# A nanobody against a Tat pathway signal sequence protein

The starting design was a nanobody of 116 residues, modelled with its three binding loops (CDR1, CDR2 and CDR3) and part of its framework resting on a loop-rich patch of the target. That target was a Hyphomicrobiales protein annotated as a Tat (twin-arginine translocation) pathway signal sequence. Every structure here was computed, and every verdict on binding was a prediction from a modelled interface, not a measurement.

Target sequence: MTTMINRRNFLSLAAAGAAAGMLGVTGFASISGAAEAGAFDRAAFDSALAAGGPVLIDISASWCSTCKAQGAAVAKLVKEPEYAGYTIFVVDYDTQKDIMREFGAQQRSTLIVFKGGAEAGRIVGDTRMDSIETLLAKGV

Starting nanobody: EVQLVESGGGLVQPGRSLTLSCAASGFSISGYDVGWYRQAPGKQRELVAAISGGIPYYADSVKGRFTISRDNAKNSIYLQMNSLRPEDTALYYCAALESFDTDDYWGQGTQVTVSS

Computed backbone of the complex, before any changes:
């Protein structure tokens, strides 16, 4: 898919039919990344929802032992192929209260899953691996 | 009535020390994470120190100078502030921070002013 360019002119006619072009192609590289936690960014969050993949919001404080346990469980689970498509955003409990309010969250250690652009579930304070996996399963 | 009451603030010269105390009443702090926050005029409130899971945490700006402690038997939270600098000037709040299904509790604050 190096037709960034400029040179798309060459392709136009190969596809007349095919609507064509089928092409289809499969030739573009997959850009799906492995699941990776990043600081909340509104543009990135809106884009991730629009793309339709599973999204996790992790409301956390760096000093919070419960939050660290949840984060470790999530990090382990998203290594499994079933959950590797998650996009993960971390909302900071101490500095991003406005974002917390937007998600209707009042406490740290809150995990919120989105599927298809809509909230599919949330948990607060629960660090058990099977509870967190049950939550992640709702996004896929 | 649930209360947290801070004390020990004041005006001090740079390089000096203060100890802030926070006395809780109406509830036991033993079930809570605890913390000290500060807010300077025109700035956002920031975490200074916390104890969660028995482990203390410090903001980078105070690490090595401040020590948080708690005494559950006295229902109190402390902040020892050494080597104070003008940028430590702020209103200091203690907090009892719950991780699930209850409100956090906050004090009204005690002013610390570090000035020549």
């Amino acid at each position: 898919m190096t037709t960034m360019i400029n040179r798309r002119n060459f392709l136009s006619l190969a596809a007349a039919g095919a609507a064509a072009g089928m092409l289809g192609v499969t030739g573009f590289a997959s850009i799906s990344g492995a699941a990776e936690a990043g600081a909340f960014d509104r543009a990135a969050f809106d884009s991730a929802l629009a793309a339709g993949g599973p999204v996790l919001i992790d409301i956390s404080a760096s000093w919070c032992s419960t939050c660290k346990a949840q984060g470790a469980a999530v990090a382990k689970l998203v290594k499994e192929p079933e959950y590797a498509g998650y996009t993960i955003f971390v909302v900071d409990y101490d500095t991003q209260k406005d974002i917390m309010r937007e998600f209707g969250a009042q406490q740290r250690s809150t995990l919120i899953v989105f599927k298809g652009g809509a909230e599919a579930g949330r948990i607060v304070g629960d660090t058990r691996m099977d509870s967190i996996e049950t939550l992640l399963a709702k996004g896929v | 009535e649930v209360q947290l009451v801070e004390s020990g603030g004041g005006l001090v010269q740079p390089g000096r020390s203060l100890t802030l105390s926070c006395a809780a009443s109406g509830f036991s702090i033993s079930g809570y994470d605890v913390g000290w926050y500060r807010q300077a005029p025109g700035k956002q409130r920031e975490l200074v120190a916390a104890i969660s899971g028995g482990i203390p945490y410090y903001a980078d700006s105070v690490k090595g100078r401040f020590t948080i402690s708690r005494d559950n038997a006295k229902n109190s939270i402390y902040l020892q502030m050494n080597s104070l600098r003008p940028e430590d000037t702020a209103l200091y709040y203690c907090a009892a921070l719950e991780s699930f299904d209850t409100d956090d509790y906050w004090g009204q604050g005690t002013q610390v002013t570090v000035s020549s």

Residue numbers run sequentially along each chain and follow no antibody scheme.

Target W63 lay at the centre of the interface, with binder D33, L47, A50, S52, Y57 and L97 gathered around it. Next to it, target R108 formed a salt bridge with binder D33 and hydrogen bonds with the backbone of binder L97 and E98. Binder S52 also met target C64 and S65, while framework Y37 lay against target D94 and hydrogen-bonded to it. Further along CDR3, F100 rested on target V124, the T102 backbone bonded to target Q107, and D104 bonded to target Y93.

Each variant was made from the best design so far, called the reference, and compared with it. The starting design was the first reference.

## The rim of target W63 and the CDR3 loop

Y57F+L97I was expected to hurt binding severely. In the reference, Y57 of CDR2 and L97 of CDR3 both leaned on target W63, but the variant could not be placed reliably on the target. Phenylalanine lacks the tyrosine hydroxyl, and isoleucine moves a branch next to the backbone, which here bonded to target R108. Either replacement could have disturbed the fit.

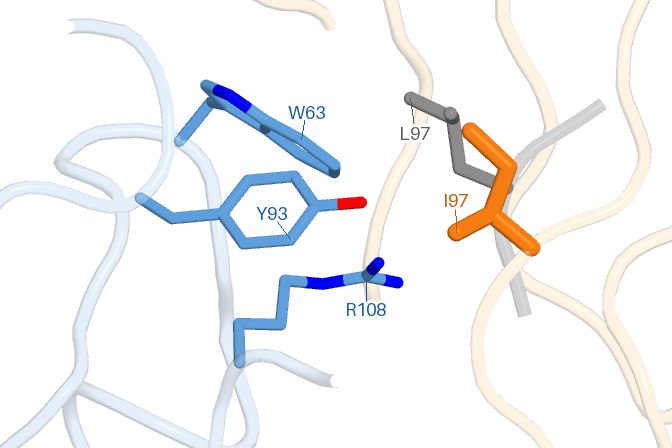
L97I near target W63, Y93 and R108, with the old side chain in gray, the new one in orange and target residues in blue. The close-ups each come from a single predicted structure, whose polar contacts are dashed; the description keeps to bonds found in a majority of the models.

A large loss was also predicted for G53S+F100N. Binder G53 had only grazed target S65, and F100 had covered target V124. Serine restricts a backbone that glycine leaves flexible, while asparagine is a polar substitute for a hydrophobic ring. With no dependable model of the new complex, this pair alone could not show which mattered.

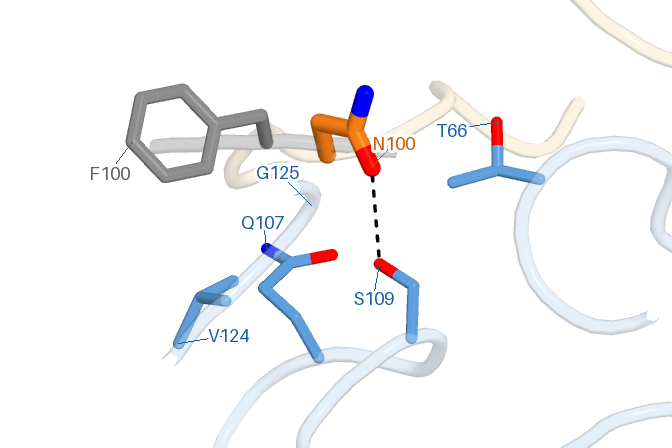
F100N among target T66, Q107, S109, V124 and G125.

F100G by itself was expected to make little difference, and the reference was retained. Glycine only brushed target Q107 and V124, but binder S99 now touched and hydrogen-bonded to target T66, and S52 gained a bond to the backbone of target W63. These gains may have offset the missing ring. Since the ring was dispensable, the previous loss more likely arose from serine at 53, asparagine at 100, or both.

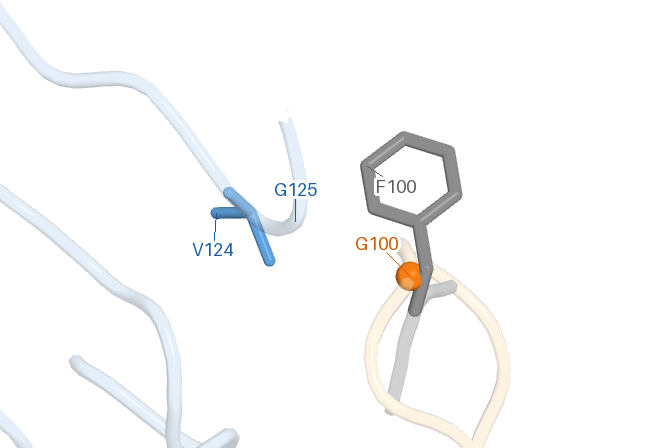
F100G beside target V124 and G125.

S99T was likewise expected neither to help nor to hurt, and it was not kept. Serine had made only glancing contact with target T66, Q107, R108, S109 and V124. Threonine bonded to target S109 through its backbone, but its extra methyl group apparently found little to pack against.

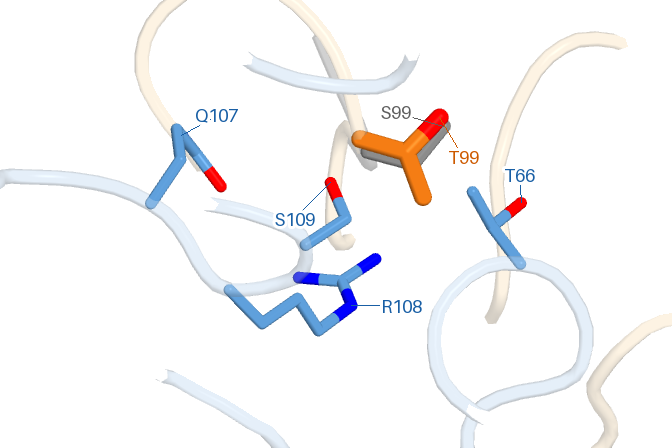
S99T with target T66, Q107, R108 and S109.

For L97W+D104N, the prediction was a heavy loss of binding. The reference used L97 against target W63 and D104 to bond with target Y93, whereas the variant had no trustworthy bound arrangement. Tryptophan may have been too large for the leucine's space, and asparagine removed a negative charge. The effects could not be separated.

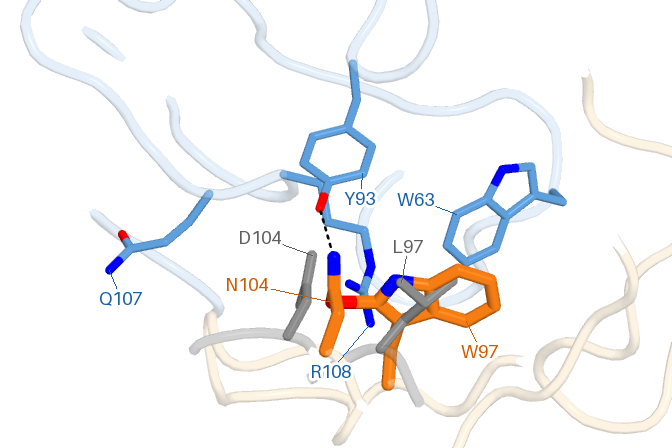
L97W+D104N near target W63, Y93, Q107 and R108.

Y57W+S99T was expected to hurt. Its placement was uncertain, so no new contacts could be read. Because S99T alone had been neutral, suspicion fell mainly on Y57W, whose larger ring may have fitted against target W63 less well than tyrosine did.

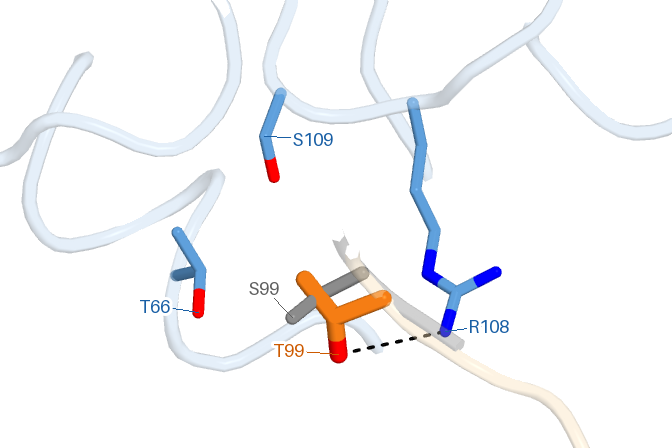
The S99T replacement of this pair, beside target T66, R108 and S109.

## Polar contacts at target Y93, S65 and R108

D104W was expected to hurt badly. It exchanged the small carboxylate that bonded to target Y93 for a bulky ring unable to accept that bond, and the model no longer settled on a binding position. Lost polarity and crowding were both plausible causes.

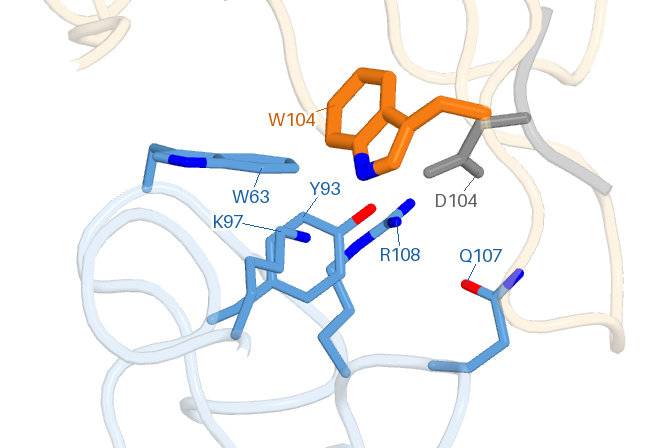
D104W laid onto the earlier design's pose, with target W63, Y93, K97, Q107 and R108.

In CDR2, S52F brought a steep drop in predicted binding. Serine had nestled against target W63 and C64 while bonding to both the backbone and the side chain of target S65. Phenylalanine has no hydroxyl and needs much more room, which probably explained why no convincing complex emerged.

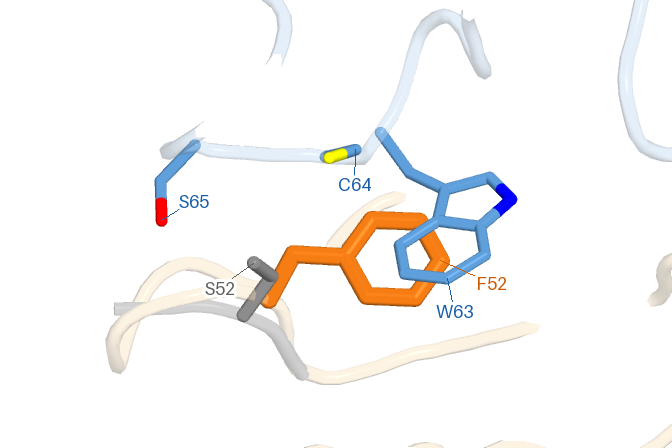
S52F superimposed on the earlier design's pose, with target W63, C64 and S65.

The CDR1 replacement D33S was also expected to do serious harm. Aspartate had touched target W63 and paired with the positive charge of target R108, linking the main features of the site. The variant's position was unresolved, but a short, neutral serine cannot form that salt bridge, making its loss the likely cause.

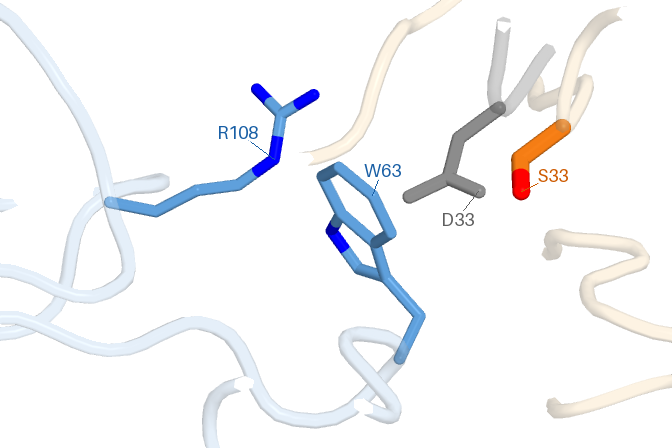
D33S next to target W63 and R108.

S52T was expected to hurt greatly, and it gave no reliable model of the complex. Threonine keeps a hydroxyl like the one serine offered target S65, but adds a methyl group. Together with S52F, this suggested that the space beside target W63 and C64 was too tight for a side chain larger than serine.

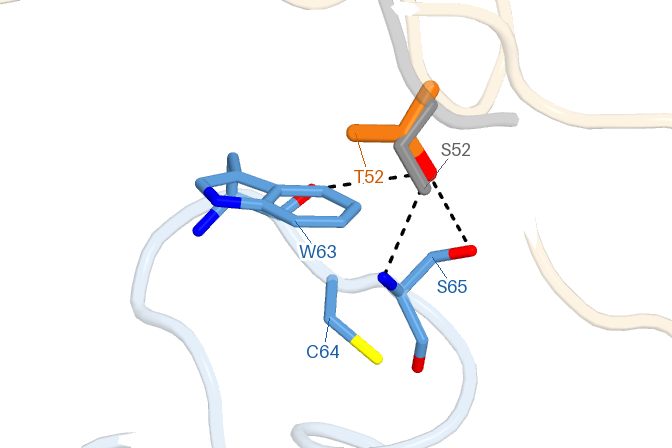
S52T beside target W63, C64 and S65.

With D33Q+D104Y, predicted binding fell far below the reference. Glutamine could not supply the charge that had paired with target R108, and tyrosine put a large ring where aspartate had bonded to target Y93. The new contacts could not be established. Both positions had been sensitive to single replacements, so either or both might have contributed.

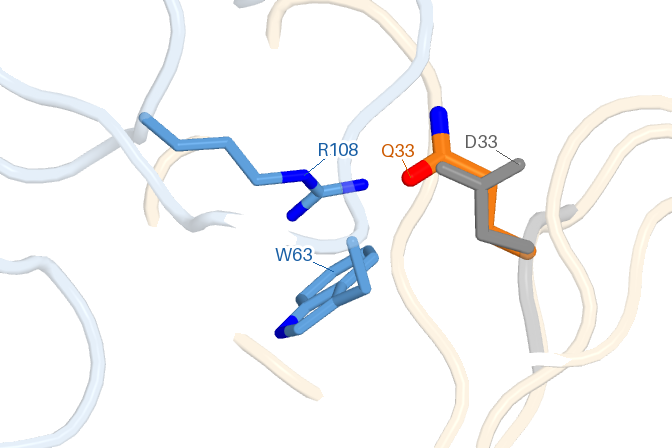
D33Q laid onto the earlier design's pose, with target W63 and R108.

## CDR1 and the CDR3 stretch along target Q107 to S109

G31S was expected to leave binding about the same, and it was not carried forward. Neither glycine nor serine at this CDR1 position kept in contact with the target, so the added hydroxyl apparently had nothing to gain or disturb.

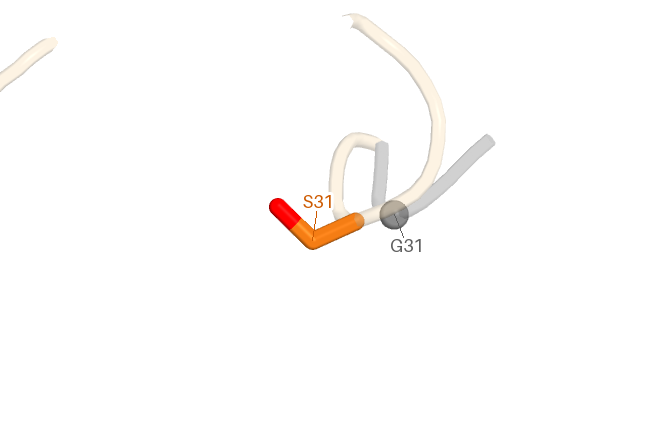
G31S, with no target residue near enough to be drawn.

E98G was expected to help, and this variant became the reference. Position 98 bonded to target R108 through its backbone both before and after, so that contact did not need the glutamate side chain. Binder D104 also gained a hydrogen bond to target Q107. Glycine may have let CDR3 settle more comfortably. Although an acid near an arginine looks attractive, E98 had formed no salt bridge in the model.

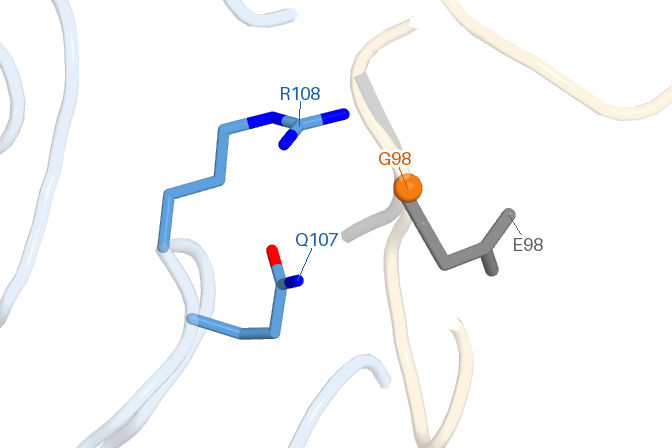
E98G near target Q107 and R108, with the old binder laid onto the new pose.

S99L+F100G was predicted to help further, and both replacements joined E98G in the reference. Where serine had only skimmed target Q107 and R108, leucine packed against target T66 and R108. Those polar residues have carbon surfaces that a hydrophobic side chain can cover. In exchange, position 100 gave up most of its contact with target V124, and a backbone bond from binder G53 to target S65 was lost. Leucine seemed the likelier source of the gain, since F100G had been neutral, but that test preceded E98G and the pair may have acted together.

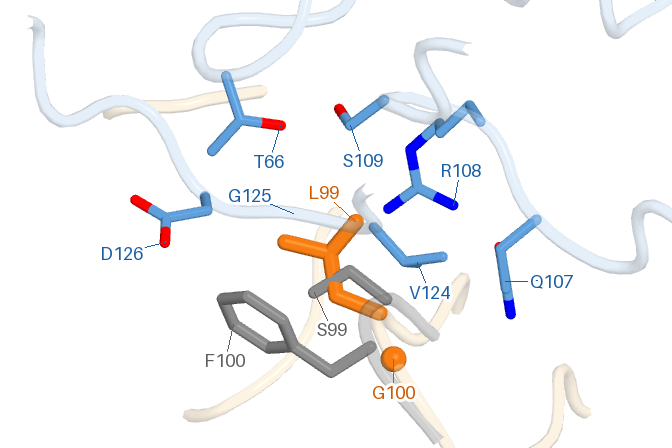
S99L+F100G with target T66, Q107, R108, S109, V124, G125 and D126.

G98R was expected to hurt, so glycine stayed. The backbone bond at position 98 shifted from target R108 to Q107, and new packing of binder L99 on target S109 did not make up the difference. Repulsion from target R108 was possible. However, glycine had outperformed both an acidic and a basic residue, which pointed more toward a need for small size or backbone freedom.

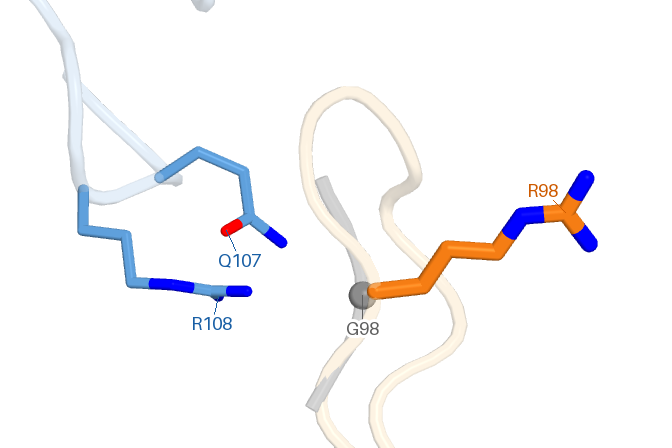
G98R beside target Q107 and R108.

G98E+L99N carried a large predicted penalty. Glutamate lost the backbone bond to target R108 and made only faint contact with the target. Asparagine touched target T66 and hydrogen-bonded to T66 and S109, but lacked leucine's packing on R108. The new bonds may not have repaid the cost of stripping water from an amide, although the return of glutamate could also have accounted for much of the loss.

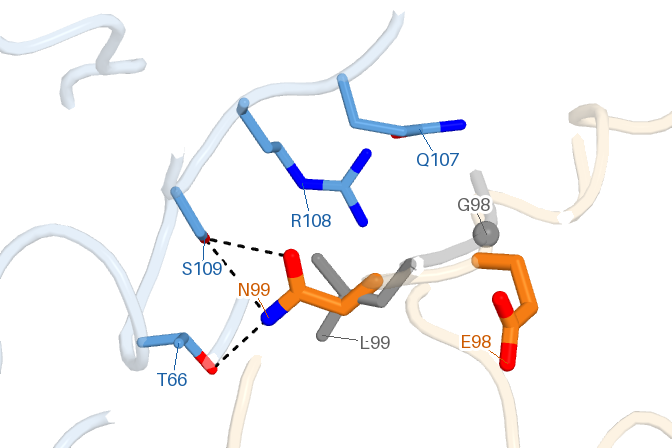
G98E+L99N among target T66, Q107, R108 and S109.

## The far end of CDR3

D103P was expected to hurt sharply. Aspartate had made no lasting target contact, and the variant could not be positioned with confidence, so contacts did not explain the result. Proline restricts the backbone and removes its amide hydrogen, which may have distorted the loop between the contacting residues T102 and D104.

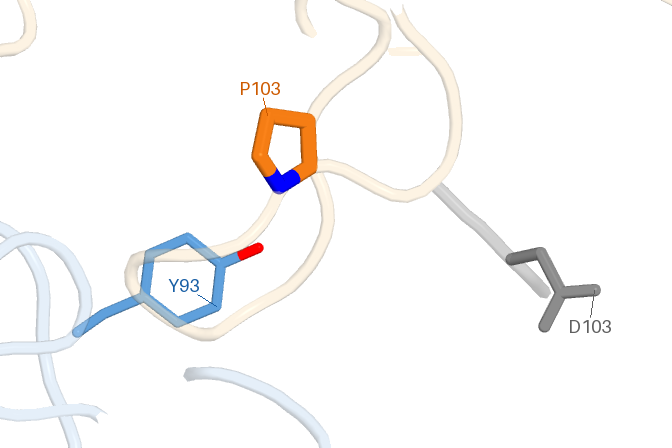
D103P superimposed on the earlier design's pose, near target Y93.

T102R was expected to help, and it was taken into the reference. Arginine kept the backbone bond to target Q107 that threonine had made. Elsewhere, binder D33 gained packing against target R108, and the G53 backbone regained its bond to target S65. The arginine side chain had no evident target partner, so the benefit may have come indirectly, from a small change in how the nanobody sat.

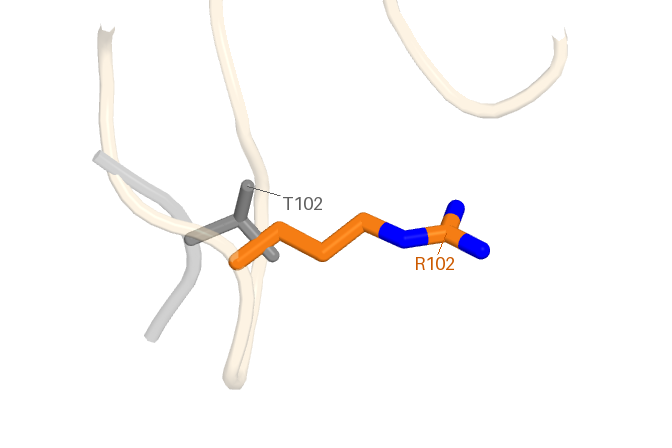
T102R, with no target residue close enough to appear.

## The whole interface

The best design overall carried E98G+S99L+F100G+T102R. It was predicted to bind far better than the starting design, and its interface was modelled with confidence.

Final nanobody: EVQLVESGGGLVQPGRSLTLSCAASGFSISGYDVGWYRQAPGKQRELVAAISGGIPYYADSVKGRFTISRDNAKNSIYLQMNSLRPEDTALYYCAALGLGDRDDYWGQGTQVTVSS

In this model, binder L99 lay against target T66, Q107, R108, S109 and G125. The backbone of binder L97 and G98 bonded to target R108, and that of G100 and R102 to target Q107. The cluster around target W63 remained, with binder Y57 also touching and hydrogen-bonding to target S62.

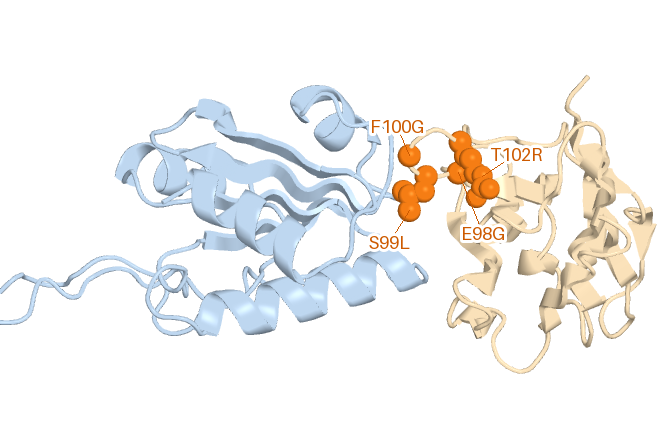
The whole final complex, with the target in pale blue, the binder in pale orange and the side chains that differ from the start as orange spheres.

The predictions favored a binder that enclosed target W63 and engaged target R108 through both charge and backbone bonds. On the binder, that meant an acidic aspartate at 33, a small serine at 52 facing target S65, and aspartate at 104 facing target Y93. Tyrosine at 57 and leucine at 97 were best left in place, although they were only replaced in pairs with other positions. Framework Y37, L47 and A50 made contacts in both the starting and final models but were never varied.

Along CDR3, the predictions favored glycine at 98, a hydrophobic leucine at 99 together with glycine at 100, and arginine over threonine at 102. They argued against added bulk at 52, a neutral residue at 33, an aromatic ring at 104, long charged side chains at 98 and proline at 103. Overall, they favored a close, polar-anchored fit around target W63, with CDR3 free to lay its backbone along target Q107 and R108.